The surface that this antibody Fv covers on SdhE, an FAD assembly factor from Stenotrophomonas, consists of a loop and the helices on either side of it. The loop displays a tyrosine and two glutamates, while the helices mix hydrophobic and charged side chains.

Target sequence: MDEATELKRIRWRSRRGMRELDRLFDRYLDHAWATAPTAERAVFLRMLDCEDDKLWRWSMGYEECPDVELVALLRKIAAMPA

Starting design: VH: QVQLVQSGAEVKKPGSSVKVSCKASGGNLNRHPVSWVRQAPGQGLEWMGWINAFLRKLNYAQKFQGRVIITADESSNTAYMELNSLKSEDTAVYYCAKYTRVSSPQDPDSNLLYMTIWGQGTMVTVSS VL: DIVLTQTPLSLPVSLGDQASISCRSSQSVVFSGGDTLLHWYLQKPGQSPKLLIYKVSNRVSGVPDRFSGSGSGTDFTLKISRVEAEDLGVYFCSQDDYEMIVTFGAGTKLELK

Here is the predicted structure of the unmutated complex.
């Protein structure tokens, strides 16, 4: 599977119907995915497997996320342009 | 143990602005939100908004939208609340409150955050 | 926005009495994990508010077991089984909505008769 096809599949998988989560995933896919190390991509794919209400609370900082790699990724995404 | 120390009391004229500071000591403000809550003399608590500087998120109560600016400076470990276009109704004690985890025998695994650490309050008096 | 209605607004008691404070929410907000973010605070005279009960019924560490919270949907109650002098003050309920907007009730003053 080439990179363009893989990105399309990941972007489809990232649709949650929650505007804030969809924007969070789009920021990463638009600004970082193409040049991200394999390890960082794996953290992003793990983020996609999180429950929506957990991810919402973590992305807003209303619940403490126990996964330090997800926390680092959320902070990196927060610094990206819209 | 984290403590929040707020700036001193202020007397302001109607139409002016006030900026209240909230400095953390014994810990930092970094990952967890800080809310601002006010209390007019003899009245209840009124939530104004929160900020999470680490995640670059904030939210304001609708009543204060357009008049309140909440910011934080991670390097100085200080949160700020600025209220513009002051009116006499804005006379109140202004509190900052930091969110932290709590423990309970009934809820040992909770990672949700609650307003547990409060500053001492800052009296802002608006009068001509 | 959520509106919280507390009753009574003033609750005169004798020490040793049972006290009961009601908080009624204008909306039922339950997160997918079953959490209702309804909390109780005590503000003693001259002090900042202090979190007492979180998520309806969970006592913060150090809060005596004479305090109990209960309720579901839109109706919530804080009970004190035997009021002590240190319990006097103003009790506030609060609730967070889905957008993490916080609302406080107007408060209930627990005071000596």
């Amino acid at each position: 599977m080439d990179e363009a096809t893989e990105l399309k599949r990941i972007r489809w998988r990232s649709r949650r119907g929650m505007r804030e989560l969809d924007r969070l995933f789009d920021r990463y896919l638009d600004h970082a995915w193409a040049t991200a190390p394999t390890a960082e991509r794996a953290v992003f794919l793990r983020m996609l497997d999180c429950e929506d209400d957990k991810l919402w609370r973590w992305s807003m900082g209303y619940e403490e996320c126990p996964d330090v790699e997800l926390v680092a990724l959320l902070r990196k995404i927060a610094a990206m342009p819209a | 143990q984290v403590q929040l120390v707020q700036s001193g009391a202020e007397v302001k004229k109607p139409g002016s602005s006030v900026k209240v500071s909230c400095k953390a000591s014994g810990g930092n403000l970094n990952r967890h939100p800080v809310s601002w809550v006010r209390q007019a003399p003899g009245q209840g608590l009124e939530w104004m908004g929160w900020i999470n500087a680490f995640l670059r998120k904030l939210n304001y109560a609708q009543k204060f939208q357009g008049r309140v600016i909440i910011t934080a400076d991670e390097s100085s470990n200080t949160a700020y609340m600025e209220l513009n276009s002051l009116k006499s109704e804005d006379t109140a004690v202004y509190y900052c409150a930091k969110y932290t985890r709590v423990s309970s025998p009934q809820d040992p695994d909770s990672n949700l955050l609650y307003m547990t650490i409060w500053g001492q309050g800052t009296m802002v008096t608006v009068s001509s | 926005d959520i509106v919280l209605t507390q009753t009574p607004l003033s609750l005169p008691v004798s020490l040793g009495d049972q006290a009961s404070i009601s908080c009624r929410s204008s909306q039922s907000v339950v997160f997918s994990g079953g959490d209702t973010l309804l909390h109780w605070y005590l503000q003693k005279p001259g002090q900042s508010p202090k979190l007492l009960i979180y998520k309806v019924s969970n006592r913060v560490s150090g809060v005596p077991d004479r305090f109990s919270g209960s309720g579901s949907g839109t109706d919530f109650t804080l009970k004190i089984s035997r009021v002590e002098a240190e319990d006097l003050g103003v009790y506030f309920c609060s609730q967070d909505d889905y957008e993490m907007i916080v609302t406080f009730g107007a408060g209930t003053k627990l005071e000596l008769k």

All structures and binding effects described here are predicted by computation, and none is measured in a laboratory. Antibody residues carry H: for the heavy chain or L: for the light chain, and target residues have no prefix. Numbering is sequential along each chain. Each design is compared with the best so far, called the working design.

## Design 1: H:L55F and L:V60F

H:Leu55 in CDR-H2 rests against Leu74, while L:Val60 in CDR-L2 has no lasting contact with the target. The double variant is predicted to perform better than the starting design and becomes the working design.

H:Phe55 keeps Leu74 and also reaches Ser59 and Gly61, whereas L:Phe60 stays out of the interface. The larger ring at H:55 plausibly fills space between helix and loop, but neither mutation is tested alone.

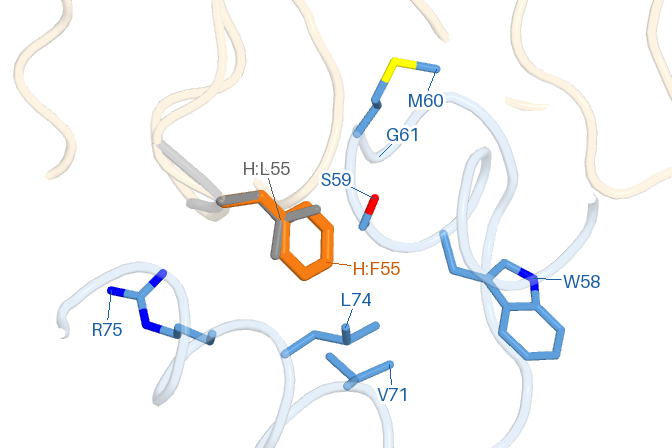
H:L55F near Ser59, Gly61 and Leu74, with the old side chain in gray, the new one in orange and target residues in blue. These views use one predicted model apiece and draw its polar contacts as dashes; the discussion ignores those that don't recur across predictions.

## Design 2: H:F54N

H:Phe54 in CDR-H2 lies against Val71 and Arg75, and its backbone hydrogen-bonds to Arg75. In the prediction, H:F54N appears to impair binding severely, so the phenylalanine stays.

Asparagine still touches and hydrogen-bonds to Arg75 but loses Val71, and the salt bridge from framework residue H:Glu74 to Arg75 disappears. A small polar group probably cannot replace a ring over this hydrophobic patch.

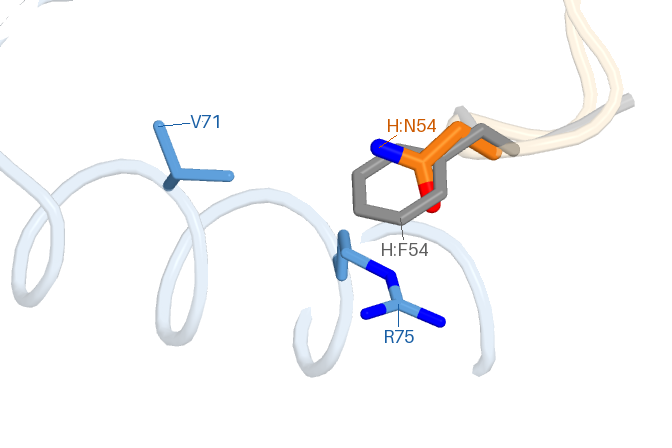
H:F54N beside Val71 and Arg75.

## Design 3: H:N111S

H:Asn111 in CDR-H3 touches Glu63 and Glu64 and shares a backbone hydrogen bond with Glu64. Of the working design and the H:N111S variant, neither is predicted to be the better binder, and the mutation is set aside.

Serine retains the Glu63 contact and the backbone bond, which needs no particular side chain. That may explain the tolerance.

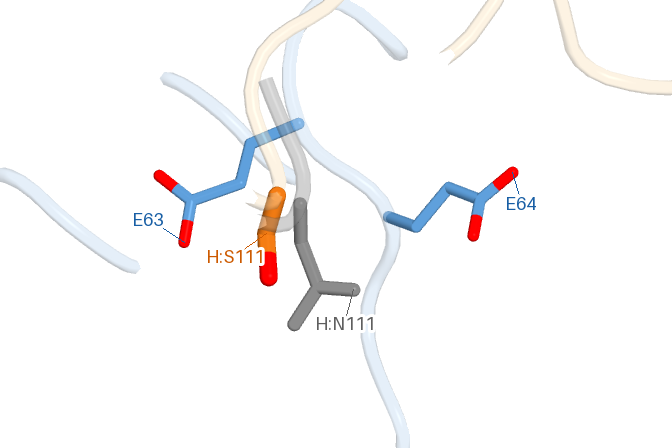
H:N111S beside Glu63 and Glu64.

## Design 4: H:N111R

The same asparagine, next to Glu63 and Glu64, now becomes arginine. Under H:N111R, the interface is expected to become stronger, and the mutation joins the working design.

Arginine gives up Glu63 but keeps the backbone bond, forms a salt bridge with Glu64 and reaches Pro66. A long, positive side chain seems to suit this acidic loop, although that need not make it essential.

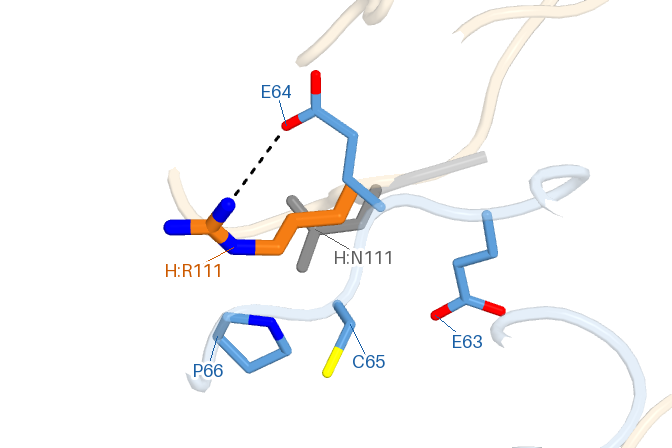
H:N111R with Glu63, Glu64, Cys65 and Pro66.

## Design 5: H:L113R

H:Leu113 in CDR-H3 sits against Tyr62 and Glu63. The H:L113R variant is predicted to perform far worse than the working design and is dropped.

Arginine hydrogen-bonds to the backbone of Gly61, but H:Pro33 and H:Trp50 lose their hold on Tyr62, and H:His32 loses its bond to Glu64. Even beside acidic residues, a positive charge apparently cannot make up for disturbed packing.

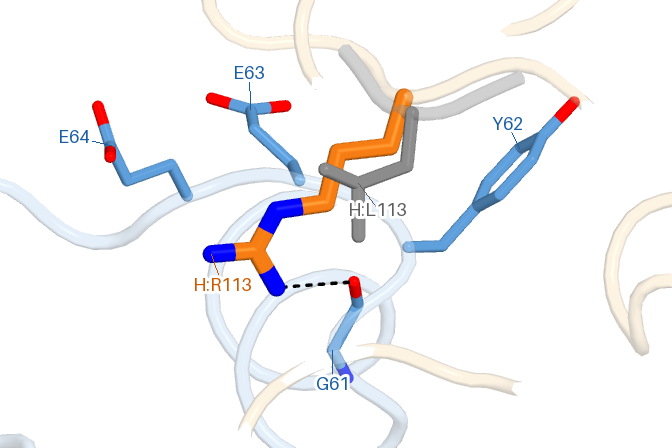
H:L113R along the target loop from Gly61 to Glu64.

## Design 6: H:R56W and H:L113N

H:Arg56 in CDR-H2 touches Ala79, and H:Leu113 contacts Tyr62 and Glu63. Together, the mutations appear to weaken modelled binding greatly, and neither is kept.

Tryptophan spreads across Arg75, Ala78 and Ala79. Asparagine bonds to the Gly61 backbone, while H:Pro33 and H:Trp50 again part from Tyr62. The resemblance to design 5 casts suspicion on H:L113N, though the tryptophan's share is unknown.

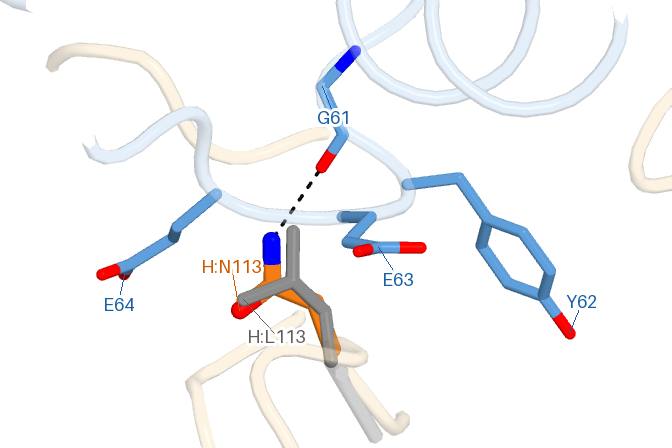
H:L113N with Gly61, Tyr62, Glu63 and Glu64.

## Design 7: L:E99K

L:Glu99 in CDR-L3 makes no stable contact with the target, and lysine reverses its charge. Of the two designs, the better predicted binder is the L:E99K variant, which becomes the working design.

L:Lys99 settles against Trp56. Lysine's long hydrocarbon stem and positive tip can both interact favorably with an aromatic ring, which may account for the gain. Removing the negative charge could also contribute.

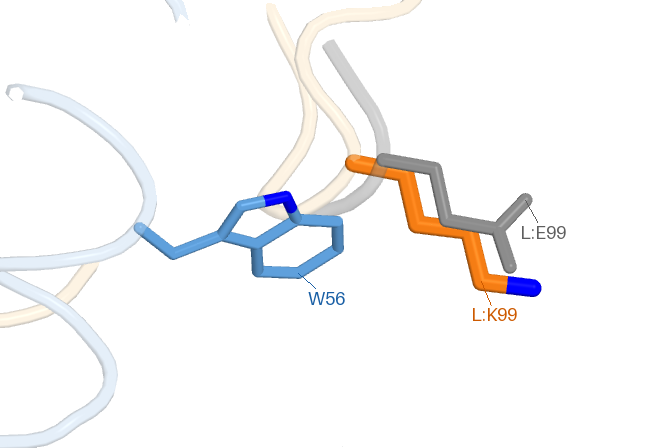
L:E99K beside Trp56.

## Design 8: H:N52H and H:L58A

In CDR-H2, H:Asn52 hydrogen-bonds to the Gly61 backbone and H:Leu58 only grazes Met60. Under these mutations, the interface is expected to become much weaker, so both are discarded.

Histidine touches Gly61 without the hydrogen bond, and alanine makes no lasting contact. Tyr62 also loses its contact with H:Pro33 and its bond to H:Tyr99. The bulkier histidine may displace the loop, or alanine may leave CDR-H2 less well supported. This pair cannot separate the two explanations.

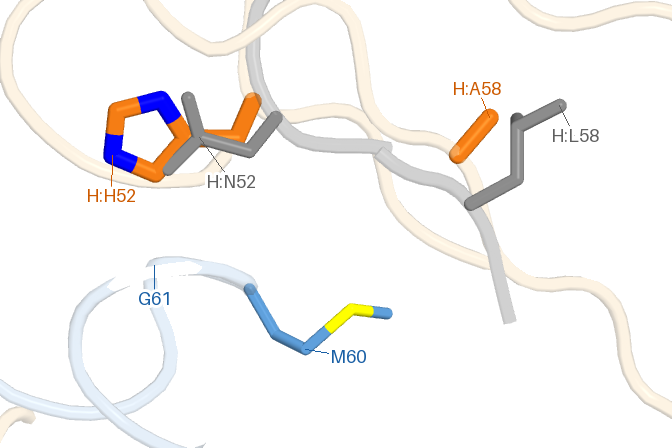
H:N52H and H:L58A with Met60 and Gly61.

## Design 9: H:L113K

Lysine now replaces H:Leu113, the neighbor of Tyr62 and Glu63. Against the target, this variant is computed to perform far worse than the working design, and leucine is retained.

Lysine bonds to the Gly61 backbone, while H:His32 comes away from Glu64 and H:Pro33 from Tyr62. As with arginine, the new polar contact seems to come at the expense of the surrounding fit.

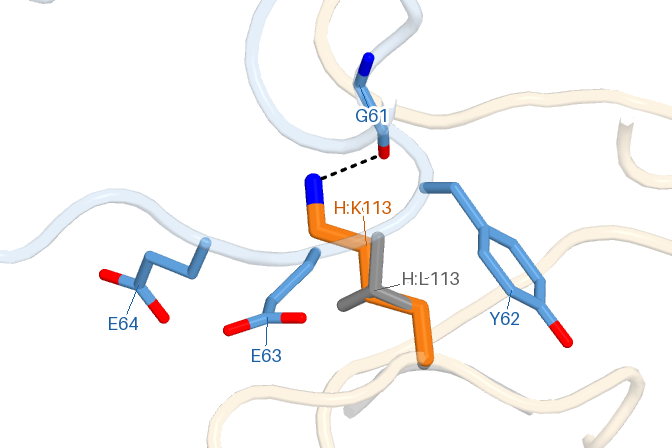
H:L113K along the target loop from Gly61 to Glu64.

## Design 10: H:R111N

H:Arg111, which forms a salt bridge with Glu64 and touches Pro66, reverts to asparagine. H:R111N appears to have no real effect on predicted binding, and the working design keeps arginine.

Asparagine preserves the backbone bond and contact with Glu64 but loses the salt bridge and Pro66. Arginine's advantage in design 4 thus does not recur now that L:Lys99 is present. The contacts do not explain why, so that earlier gain deserves caution.

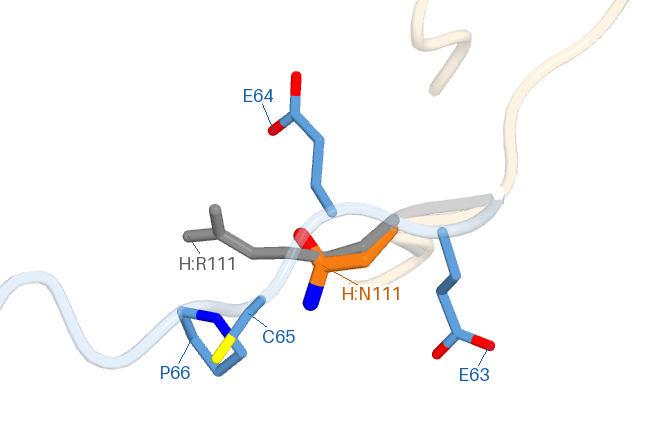
H:R111N with Glu63, Glu64, Cys65 and Pro66.

## Design 11: H:L113S

This mutation puts a small polar side chain where H:Leu113 meets Tyr62 and Glu63. Between the H:L113S variant and the working design, the better predicted binder is the working design, which stands.

Serine hydrogen-bonds to the backbone of Gly61 and Tyr62, yet H:Pro33 and H:Trp50 lose Tyr62. Since serine is small and neutral, the problem shared by these replacements is probably the loss of leucine's hydrophobic fit.

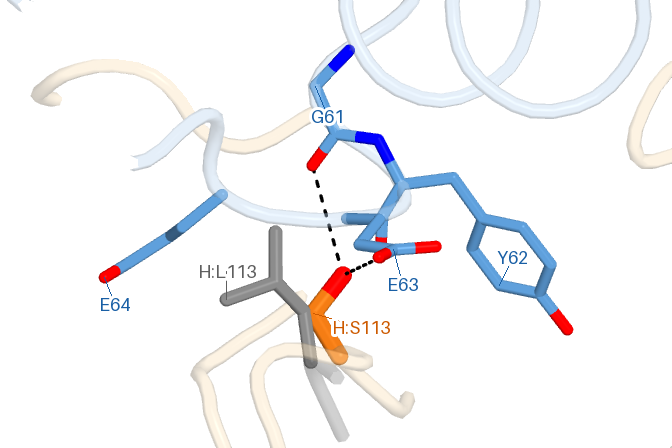
H:L113S with Gly61, Tyr62, Glu63 and Glu64.

## Design 12: H:Y99L

H:Tyr99 in CDR-H3 both leans on Tyr62 and hydrogen-bonds to it. The H:L113 side chain is unchanged, and the H:Y99L variant is predicted to perform on par with the working design, so tyrosine remains.

Leucine maintains the contact without the hydrogen bond, suggesting that nonpolar packing matters more here than the hydroxyl group.

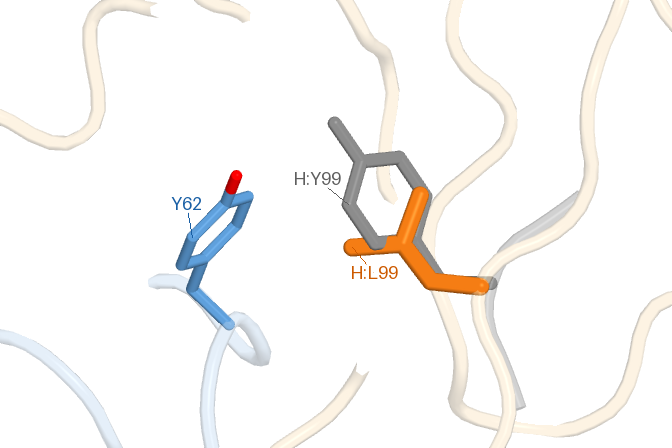
H:Y99L beside Tyr62.

## Design 13: H:R101D

H:Arg101 in CDR-H3 lies against Glu64 and forms a salt bridge with it. H:R101D appears to impair computed binding sharply and is not carried forward.

Aspartate hardly reaches Glu64, and H:Arg111 loses its own salt bridge to that residue. A new one from H:Arg31 does not compensate. The likely cause is that attraction to the glutamate gives way to repulsion.

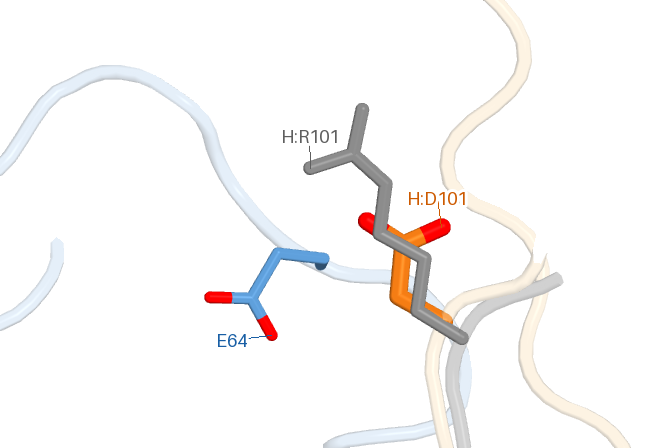
H:R101D beside Glu64.

## Design 14: L:D96F and L:M100Q

In CDR-L3, L:Asp96 touches and hydrogen-bonds to Tyr62, while L:Met100 contacts Trp56, Arg57, Met60 and Tyr62. With both mutations, the interface is expected to become weaker, and the working design is unchanged.

Phenylalanine touches Tyr62 but cannot supply the hydrogen bond, and glutamine keeps only Met60 and Tyr62. H:Tyr99 also separates from Tyr62. The lost bond, the reduced packing or both could be responsible.

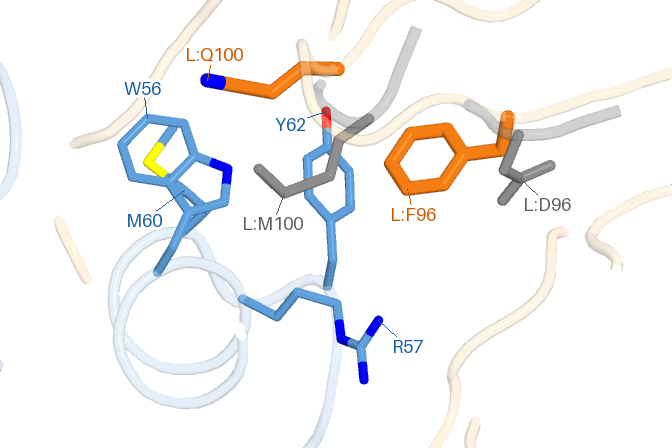
L:D96F and L:M100Q with Trp56, Arg57, Met60 and Tyr62.

## Design 15: H:Y99H

Histidine replaces H:Tyr99, a packing and hydrogen-bonding partner of Tyr62. The variant is predicted to perform far worse than the working design and is rejected.

No reliable bound arrangement emerges, so its contacts cannot be described. Given that leucine is tolerated, histidine may be too polar for this site, but that is a tentative reading.

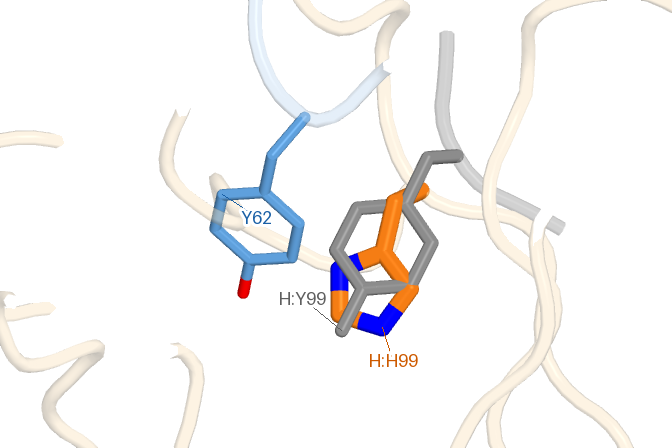
H:Y99H beside Tyr62, with the variant overlaid on the working design's pose.

## Design 16: L:S32G

L:Ser32 in CDR-L1 rests against Asp53. L:S32G appears to leave predicted binding about the same and is not adopted.

Glycine loses Asp53 and merely brushes Arg57, which suggests that the serine contact contributes little.

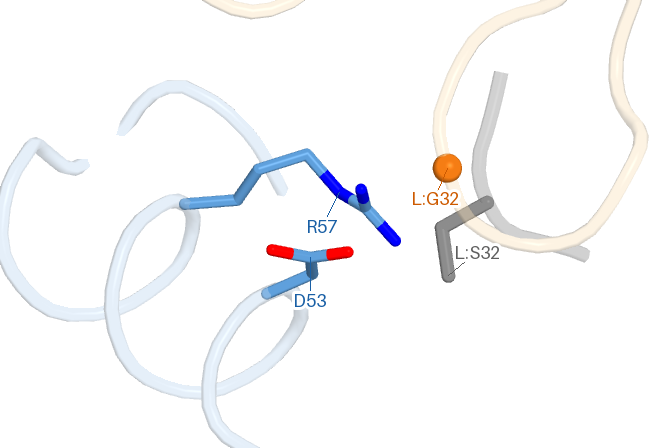
L:S32G with Asp53 and Arg57.

## Design 17: H:H32Y and H:L113V

H:His32 in CDR-H1 touches and hydrogen-bonds to Glu64, and H:Leu113 lies against Tyr62 and Glu63. Of the double variant and the working design, the better predicted binder by far is the working design, so neither mutation is kept.

Tyrosine still bonds to Glu64, but neither it nor H:Arg101 fits closely against that residue. Valine holds Tyr62 and loses Glu63. Valine may be too short or tyrosine too large, and the paired change leaves this open.

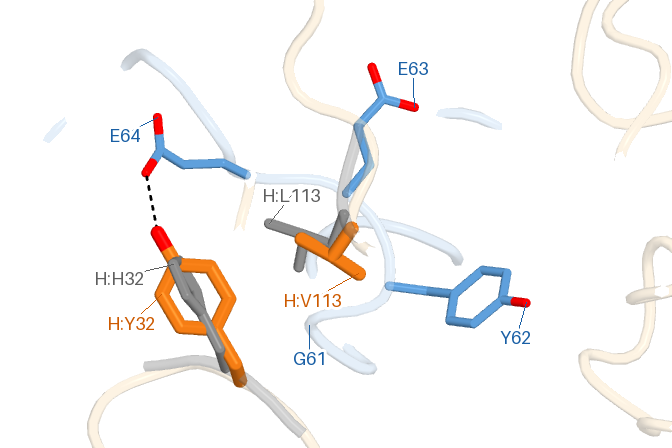
H:H32Y and H:L113V along the target loop from Gly61 to Glu64.

## What the predictions favor

The best design overall is design 7, carrying H:L55F, H:N111R, L:V60F and L:E99K. It is predicted to bind far better than the starting design, and its interface is modelled with confidence.

Final design: VH: QVQLVQSGAEVKKPGSSVKVSCKASGGNLNRHPVSWVRQAPGQGLEWMGWINAFFRKLNYAQKFQGRVIITADESSNTAYMELNSLKSEDTAVYYCAKYTRVSSPQDPDSRLLYMTIWGQGTMVTVSS VL: DIVLTQTPLSLPVSLGDQASISCRSSQSVVFSGGDTLLHWYLQKPGQSPKLLIYKVSNRFSGVPDRFSGSGSGTDFTLKISRVEAEDLGVYFCSQDDYKMIVTFGAGTKLELK

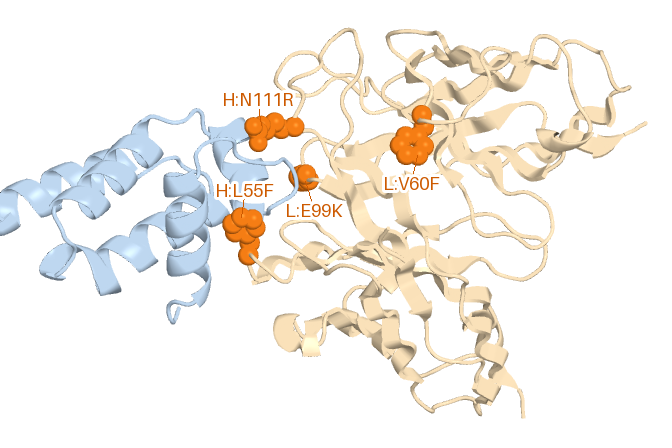
The whole final complex, with the target in pale blue, the antibody in pale orange and side chains that differ from the start as orange spheres.

The predictions favor a binder that fits closely around Tyr62, using H:Pro33, H:Trp50, H:Tyr99, H:Leu113, L:Asp96 and L:Met100. Leucine is preferred at H:113, and either tyrosine or leucine serves at H:99. Glu64 calls for a positive partner, most clearly H:Arg101, while the case for arginine at H:111 is mixed.

On the helices, the predictions favor phenylalanine at H:54 over Val71 and lysine at L:99 beside Trp56. Phenylalanine at H:55 near Leu74, methionine at L:100 and the hydrogen-bonding H:Asn52, H:His32 and L:Asp96 also look worth keeping, though the evidence comes only from paired mutations.

The changes to avoid are a negative charge at H:101, histidine at H:99, a small polar residue at H:54, and polar or charged residues at H:113, even when they offer a new hydrogen bond to the target loop.